Mutating an antibody Fv against a flavodoxin-like protein

The target is a flavodoxin-like domain-containing protein from Alteromonadaceae: MSKVGIFVGSVYGNAQHVAEQVQELLNGKQVVSEIYDDPSVDDFKRSDGYIFISSTTGQGDIPPNLEFFVSDLKDMFPLMDQKPFAVIGLGDSSYCDSYCGAGEQLHELLLELQGKPVADMLKIDACETLEPEKEALAYIEPIADEFA

The starting Fv, numbered sequentially along each chain, is: VH: EVKLHQSGAELVNPGASVKISCKAPGYKSAFIQIEWVKQRPGHGLEWIGEINPWLGKTNYNEKFKDKATFTADTSSNTAYMQLSSLTSDDSAVYYCAKEIFDYWGQGTTVTVSS VL: DIELTQSPSSMYASLGERVTITCKASQDIILYFNWFQQKPGKSPKTLIYHANKLFDGVPSRFSGSGSGQDYSLIISSLEFEDMGIYYCLQYYKGSSTFGGGTKLELK

The predicted pose of the binder on its target:
């Protein structure tokens, strides 16, 4: 049974909310998914497709809930075998020009793990919208079949 | 560099209300999560609560739930904290800080006259 | 509510001395933890975020360590400009708590 892992990096719940809306969209398309807000490497290895949704915190950093998980991925280096992935970065351009640093790091890691990006990384800027879920759904809808 | 600009010092009567503003530069439609903090003279820092305009959520420290009210105006990129029913215990410096408390406003001194 | 117990409440130290300030949480807070310095009449200044990451512009003599419930701020070699009050903060799961503060004074 094919299953998409939705991996969430979030401090204040913004990325988690987006993930819940994405999962609802996928359910409507009968794409099975599970949201991971405290993932393990085993959760990663059991997934057949990957959607990473992460805010950026600190000075371009991955949120703390993903820090050990990302470290474990770098150490164990579980290859994805061209499994499909997409990354949605949430950021705030008032910090600096490179406002989706967490999403960029995650995207680069998945490429190093030999994943197949099914679209360019989406960057959502908190300074430009109050409805990040709307942008995320418009991004996921045309590529949802890549995860089926 | 992120800078938070707070409204100026307030001298107010007991029983009155005051509204403190905190403006984040450069925002068009979204305001980032803002934290509110109290510091009485000679005392430590106390978390009052927070507002997340993206989710429409507020969280208050129970100690302050009947004292403080948070709002935000996305058209002006400004967060507000209203303090009600002021007493001398409310005389303090009030700070806003951006999410994870990495950047702080300059503080707003509220003095409740005796 | 998550309690933070910061120790000591005050201390004296000599220039060049290694200084350690500790903060204990009442439950696991998984690196949702910051350290701040405050000078008289000034806003708090961030020193350490995510428990162990040095904030931009902070001297390398400052470091943070710990995880779970136990966290420490370390000044490897005290300088005159390091006098002030230090606070820890947890911000786990939509609730924040400051430690009681540590006043650091020159011996």
């Amino acid at each position: 049974m094919s299953k998409v892992g939705i991996f969430v990096g979030s401090v204040y719940g913004n990325a988690q909310h987006v993930a819940e809306q994405v999962q609802e969209l996928l359910n409507g398309k009968q794409v099975v998914s599970e949201i991971y807000d405290d993932p393990s490497v085993d959760d990663f290895k059991r997934s057949d497709g990957y959607i990473f949704i992460s805010s950026t915190t600190g000075q371009g950093d991955i949120p703390p809930n993903l820090e050990f998980f990302v470290s474990d991925l770098k150490d164990m280096f579980p290859l994805m075998d061209q499994k499909p992935f997409a990354v949605i970065g949430l950021g705030d351009s008032s910090y600096c020009d490179s406002y989706c640093g967490a999403g960029e790091q995650l995207h680069e890691l998945l490429l190093e793990l030999q994943g197949k990006p099914v679209a360019d990384m989406l960057k959502i800027d908190a300074c430009e919208t109050l409805e990040p879920e709307k942008e995320a759904l418009a991004y996921i809808e045309p590529i949802a079949d890549e995860f089926a | 560099e992120v800078k938070l600009h707070q409204s100026g010092a307030e001298l107010v009567n007991p029983g009155a209300s005051v509204k403190i503003s905190c403006k984040a530069p450069g925002y068009k439609s979204a305001f980032i999560q803002i934290e509110w903090v109290k510091q009485r003279p000679g005392h430590g820092l106390e978390w009052i609560g927070e507002i997340n305009p993206w989710l429409g959520k507020t969280n208050y420290n129970e100690k302050f739930k009947d004292k403080a009210t948070f709002t935000a105006d996305t058209s002006s990129n400004t967060a507000y904290m209203q303090l009600s029913s002021l007493t001398s215990d409310d005389s303090a410096v009030y700070y806003c800080a951006k999410e994870i408390f990495d950047y702080w406003g300059q503080g707003t001194t509220v003095t409740v006259s005796s | 509510d998550i309690e933070l117990t910061q120790s000591p409440s005050s201390m004296y130290a000599s220039l060049g001395e290694r200084v350690t300030i500790t903060c204990k949480a009442s439950q696991d807070i998984i690196l949702y933890f910051n350290w701040f310095q405050q000078k008289p009449g000034k806003s708090p200044k961030t020193l350490i975020y995510h428990a162990n990451k040095l904030f931009d512009g902070v001297p390398s003599r400052f470091s943070g360590s710990g995880s779970g419930q136990d966290y420490s701020l370390i000044i490897s070699s005290l300088e005159f400009e390091d006098m002030g009050i230090y606070y820890c903060l947890q911000y786990y799961k939509g609730s924040s708590t400051f430690g009681g503060g540590t006043k650091l004074e020159l011996k």

All structures and effects described here come from computational prediction, and none has been confirmed by experiment.

1. Light Leu31Ile with light Tyr49Leu comes out ahead of the starting design in the prediction, and the pair becomes the baseline. In CDR-L1, Leu31 rests against target Phe68, whereas the β-branched Ile31 also reaches target Pro64 and Glu67. In the framework, Leu49 gives up the tyrosine's hydrogen bonds to target Gln59 and Asp61 and only grazes that loop. Broader packing at light 31 may outweigh this sacrifice, but neither mutation is tested alone.

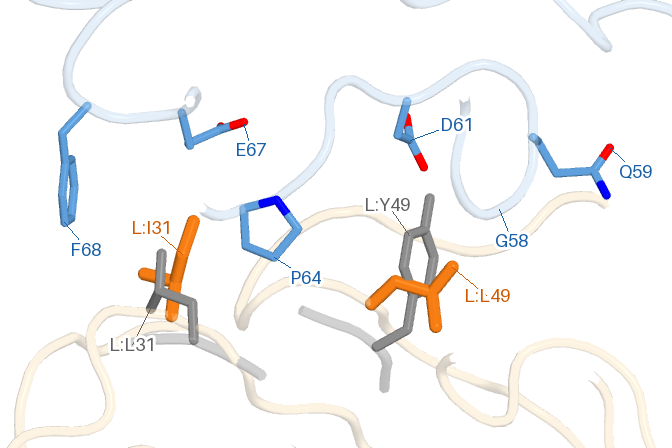
Light Tyr49Leu and Leu31Ile near target Gln59, Asp61, Pro64 and Phe68, with old side chains gray, new ones orange and target residues blue. Only one of the repeated predictions is pictured each time, with dashes for its possible hydrogen bonds; the description keeps to bonds found in a majority of the models.

2. Heavy Glu35Met with heavy Tyr103Glu gives a predicted loss, so the baseline stays. Met35 in CDR-H1 packs against target Tyr12, which the glutamate only skims, but Glu103 in CDR-H3 keeps little of the tyrosine's contact with target Tyr95. Trading an aromatic partner for a carboxylate plausibly costs more than the methionine returns.

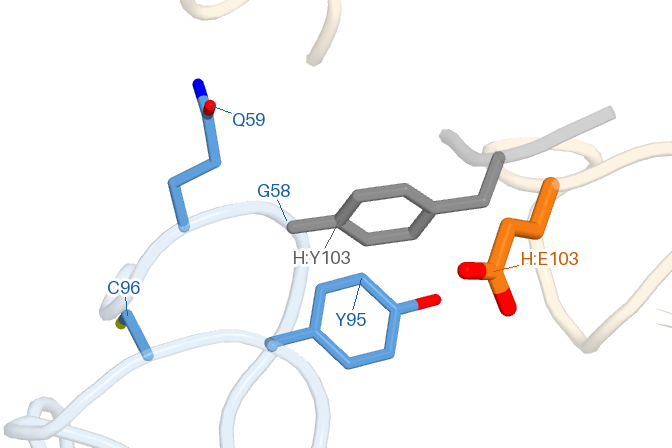
Heavy Tyr103Glu beside target Gly58, Gln59, Tyr95 and Cys96.

3. With heavy Gly26Val, computed binding goes down. This CDR-H1 glycine brushes target Ser94, while the valine settles against target Cys127. The added packing does not explain the loss; perhaps the loop needs a backbone shape that glycine adopts more easily.

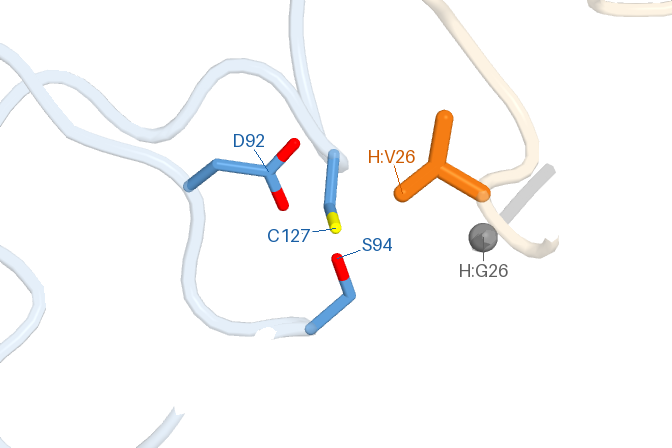
Heavy Gly26Val with target Asp92, Ser94 and Cys127.

4. Heavy Ser29Thr underperforms in silico. The CDR-H1 serine makes only glancing contacts, whereas threonine packs against target Ala126 and Pro132 and forms a backbone hydrogen bond with that alanine. Heavy Ala30, however, loses its own backbone bond to the same partner. The bond has moved along by one residue, which suggests that the loop sits in a less favorable register.

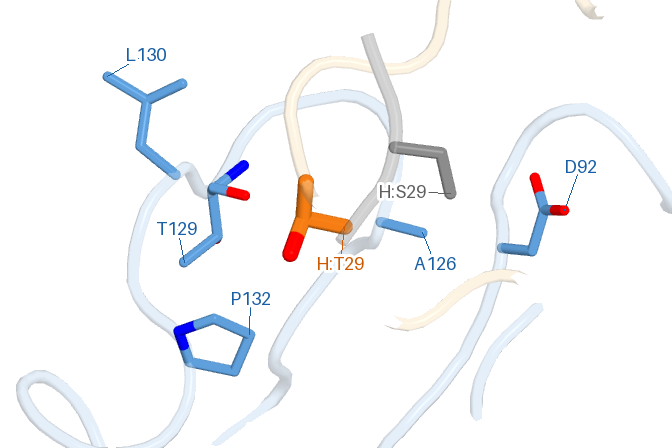
Heavy Ser29Thr among target Asp92, Ala126, Leu130 and Pro132.

5. Heavy Pro53Ala is expected to enhance affinity and joins the baseline. Neither residue at this CDR-H2 position keeps a steady contact with the target. Next door, heavy Asn52 gains a hydrogen bond to the backbone of target Tyr12, and farther off heavy Ala30 gains packing against target Ala126. The effect is probably indirect: removing the proline ring may let the surrounding residues settle more comfortably.

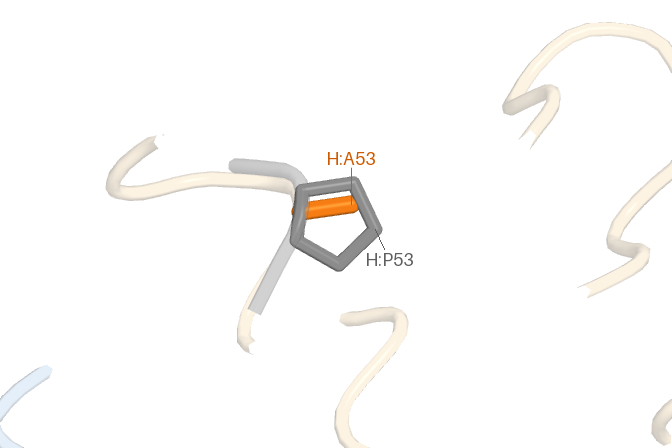
Heavy Pro53Ala, with no target residue near enough to be drawn.

6. Heavy Asn52Phe with light Tyr91Gly produces a large predicted loss. In the baseline, Asn52 in CDR-H2 hydrogen-bonds to target Asn14 and the backbone of target Tyr12, while Tyr91 in CDR-L3 lies against target Val11 and Pro64. A phenylalanine side chain cannot make those bonds, and glycine has no side chain to pack. The mutant cannot be placed reliably on the target, so its contacts are unknown, and either mutation could be responsible.

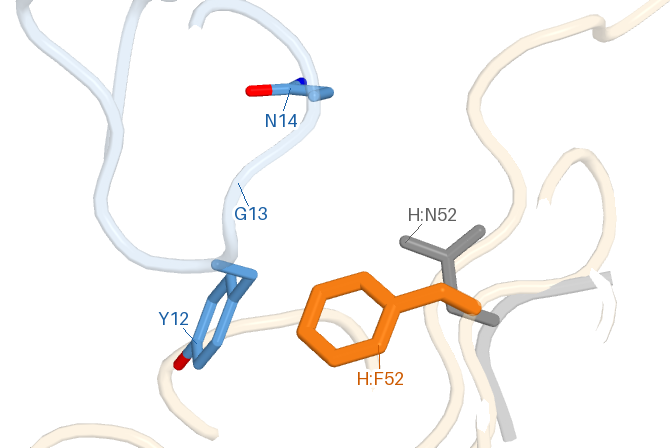
Heavy Asn52Phe with target Tyr12, Gly13 and Asn14.

7. Heavy Trp54Asn comes out far behind in the prediction. The CDR-H2 tryptophan spans two helical stretches of the target, touching Asn14, His17 and Val18 in one and Pro132 and Glu133 in the other. Asparagine holds no lasting contact there. Since this mutation stands alone, it is good evidence that the broad indole ring is an anchor that a small polar group cannot replace.

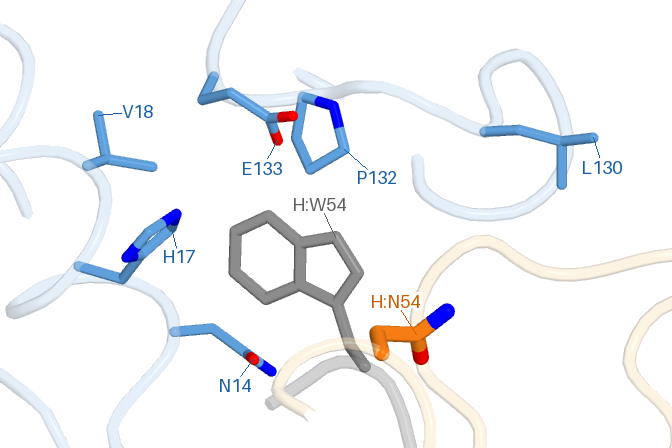
Heavy Trp54Asn with target Asn14, His17, Val18, Pro132 and Glu133.

8. For heavy Lys98Arg with light Tyr91Arg, computed binding goes down sharply. Arg98 in CDR-H3 packs against target Tyr95 just as the lysine does. Light Arg91 leaves target Val11 and Pro64 for target Tyr12, and light Ile30 and Ile31 both lose target Phe68. A charged side chain seems ill suited to the nonpolar patch that the tyrosine covers, although the heavy mutation may contribute.

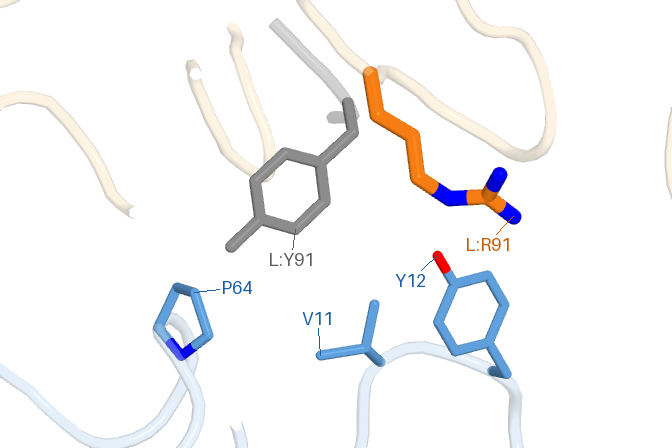
Light Tyr91Arg near target Val11, Tyr12 and Pro64.

9. Heavy Phe31Tyr with light Phe55His is expected to reduce affinity. Tyr31 in CDR-H1 retains target Asn14, Ala126 and Pro132 but loses target Leu90, possibly because a hydroxyl fits poorly beside that nonpolar strand residue. In CDR-L2, His55 hydrogen-bonds to target Gln59 where the phenylalanine packs against it. A new hydrogen bond is thus no guarantee of a better design.

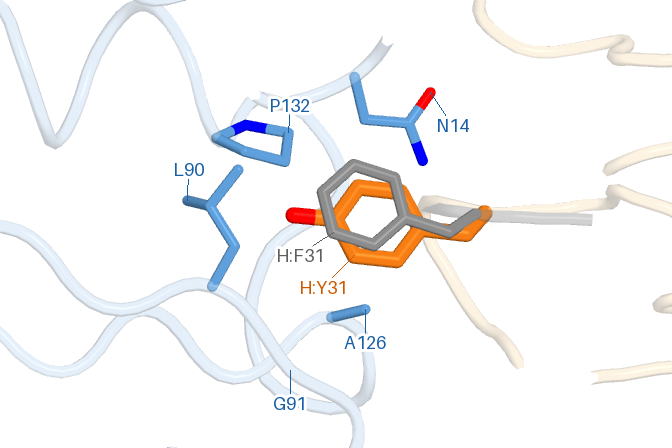
Heavy Phe31Tyr among target Asn14, Leu90, Ala126 and Pro132.

10. Heavy Ala30Gly falls behind the baseline in the prediction. Glycine keeps this CDR-H1 position's backbone hydrogen bond to target Ala126 and adds one to target Thr129, but the alanine's packing against target Ala126, Leu130 and Pro132 disappears. The methyl group probably fills a small hydrophobic hollow and may also steady the loop.

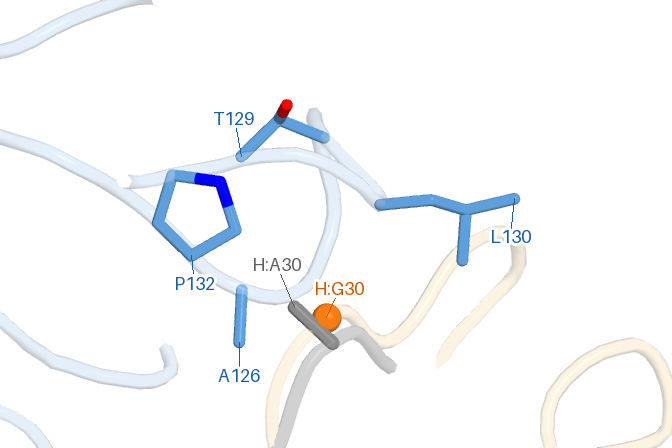
Heavy Ala30Gly with target Ala126, Thr129, Leu130 and Pro132.

11. Heavy Glu99Asp brings a predicted loss. Both acids pack against target Tyr12 from CDR-H3, so the direct contact explains little. Elsewhere, heavy Glu35 loses its hydrogen bond to that tyrosine, and heavy Leu4 and Pro25 lose target Tyr95 and Ser94, respectively. Shortening the side chain by one methylene may shift how the heavy chain sits.

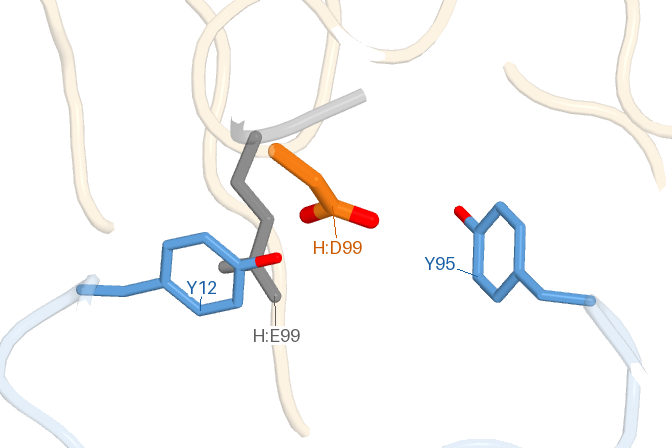
Heavy Glu99Asp beside target Tyr12 and Tyr95.

12. Heavy Leu55Asn with light Tyr91Trp underperforms severely in silico. No dependable binding arrangement emerges, leaving only the old contacts to reason from. Leu55 in CDR-H2 covers target Gly13 and His17, and asparagine offers less nonpolar surface. Tryptophan remains aromatic but may be too bulky beside target Val11 and Pro64. The two effects cannot be separated.

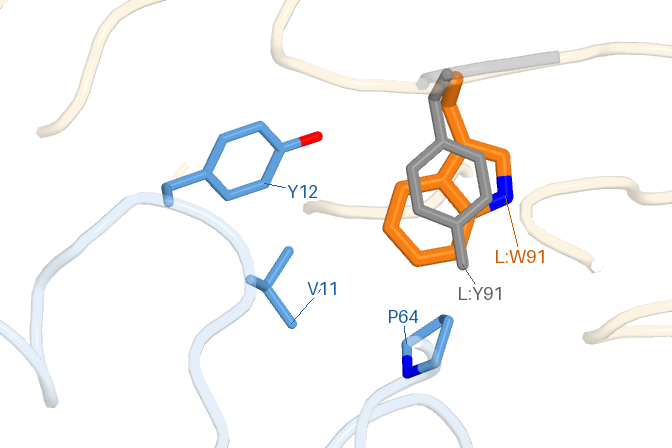
Light Tyr91Trp with target Val11, Tyr12 and Pro64.

13. When light Tyr32Met is paired with light Phe55Leu, computed binding drops. Met32 in CDR-L1 preserves the tyrosine's contacts with target Pro64 and Asn65, while Leu55 scarcely reaches target Gln59, the phenylalanine's packing partner. Flat rings may fit these surfaces better than aliphatic chains do, though heavy-chain contacts also rearrange.

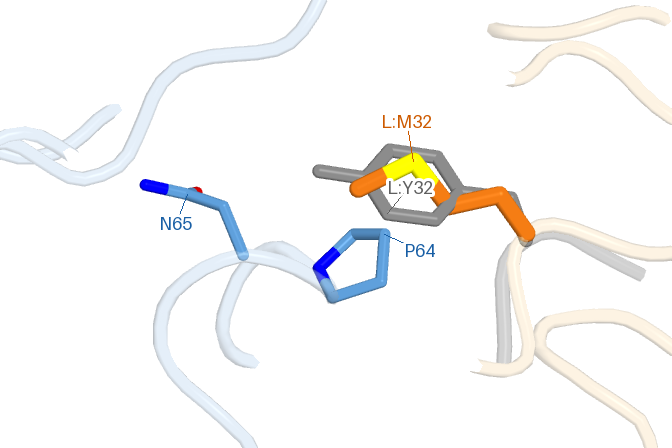
Light Tyr32Met next to target Pro64 and Asn65.

14. Light Ile30Ser with light Leu49Tyr outperforms the baseline in silico, and both mutations are carried forward. Ser30 in CDR-L1 largely lets go of target Phe68. The restored Tyr49 packs against target Gly58 and Asp61, which leucine only grazes, and hydrogen-bonds to the aspartate; light Lys53 also gains a salt bridge to it. This polar network plausibly outweighs the packing lost at light 30 and in the heavy chain, but the serine's own share is unknown.

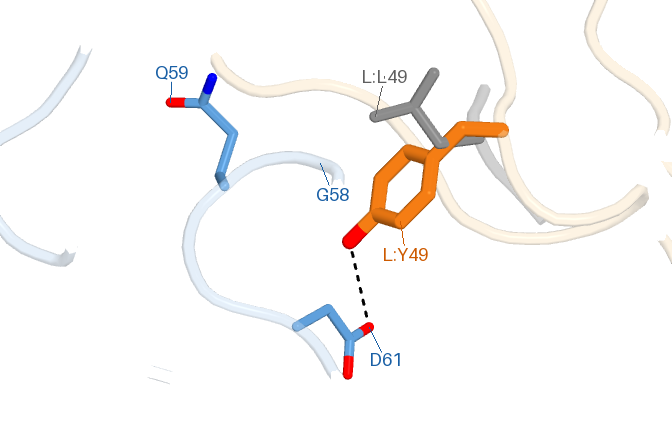
Light Leu49Tyr beside target Gly58, Gln59 and Asp61.

15. Heavy Ser29Arg is expected to lower affinity. In the current baseline the serine hydrogen-bonds to target Asp92, whereas arginine lies against target Leu130. Heavy Ala30 loses its backbone bond to target Ala126, and heavy Phe31 loses target Leu90. Threonine at heavy 29 disrupts the same backbone bond, so larger side chains here appear to displace CDR-H1.

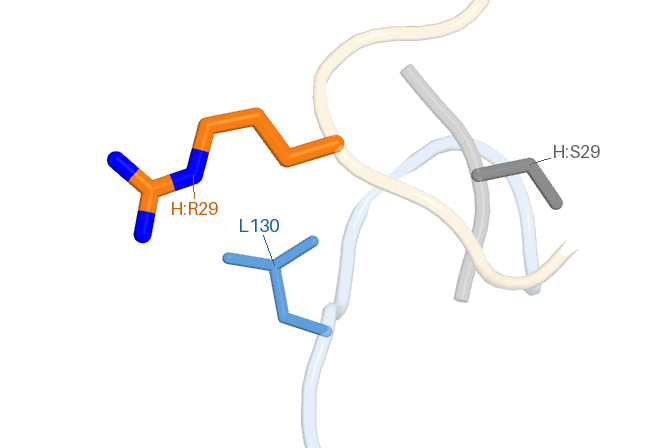
Heavy Ser29Arg near target Leu130, with the old binder superimposed on the new pose.

16. Light Ser30Asn with light Ile31Tyr comes out behind in the prediction. Light 30 stays at the fringe of target Phe68 with either residue. Tyr31 keeps that phenylalanine as a partner but loses the isoleucine's contacts with target Pro64 and Glu67. A compact branched side chain probably fits this helical surface better, although the pairing leaves the cause open.

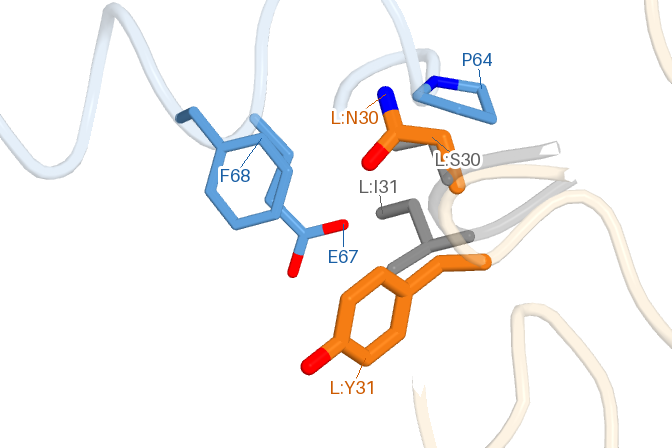
Light Ile31Tyr and Ser30Asn with target Pro64, Glu67 and Phe68.

17. Heavy Leu55Ala with light Tyr91Ser leads to a large predicted loss. The modelled complex is too uncertain for new contacts to be read. Both side chains shrink, presumably removing the leucine's packing against target Gly13 and His17 and the tyrosine's against target Val11 and Pro64.

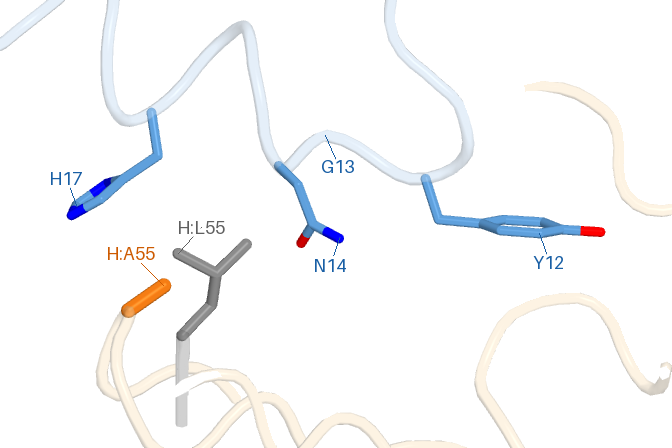
Heavy Leu55Ala with target Tyr12, Gly13, Asn14 and His17.

The best design overall is mutant 14, which comes out far ahead of the start in the prediction. It carries heavy Pro53Ala, light Ile30Ser and light Leu31Ile, with light 49 back to its original tyrosine: VH: EVKLHQSGAELVNPGASVKISCKAPGYKSAFIQIEWVKQRPGHGLEWIGEINAWLGKTNYNEKFKDKATFTADTSSNTAYMQLSSLTSDDSAVYYCAKEIFDYWGQGTTVTVSS VL: DIELTQSPSSMYASLGERVTITCKASQDISIYFNWFQQKPGKSPKTLIYHANKLFDGVPSRFSGSGSGQDYSLIISSLEFEDMGIYYCLQYYKGSSTFGGGTKLELK

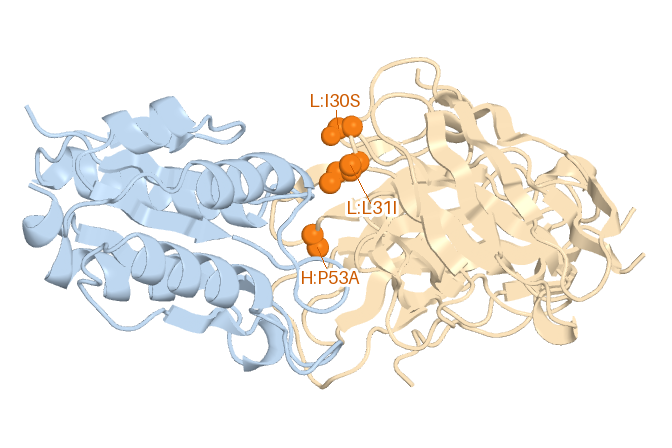
The final complex, with the target pale blue, the binder pale orange and side chains that differ from the start as orange spheres.

In the heavy chain, the predictions favor a large aromatic at 54, where tryptophan bridges target His17 and Pro132. Beside it, the best design keeps a hydrogen-bonding Asn52 and a nonpolar Leu55, and alanine is preferred to proline at 53. CDR-H1 does best with small residues at Gly26, Ser29 and Ala30, the last supplying both a methyl group and a backbone bond to target Ala126, while heavy Phe31 reaches target Leu90. CDR-H3 meets target Tyr12 with Ile100 and target Tyr95 with Lys98, Glu99 and the ring of Tyr103.

In the light chain, the favored combination places a branched Ile31 against target Pro64 and Phe68, a tyrosine hydroxyl and a positive charge (Tyr49 and Lys53) at target Asp61, and Phe55 against target Gln59. Light Tyr91 covers target Val11 and Pro64. Every mutant that replaces it suffers a large predicted loss, though each also carries a heavy mutation.

The predictions argue against trading interface aromatics for small or charged residues, enlarging heavy 26 or 29, and trimming heavy Ala30 or Glu99. They also favor judging each added contact by what its neighbors lose.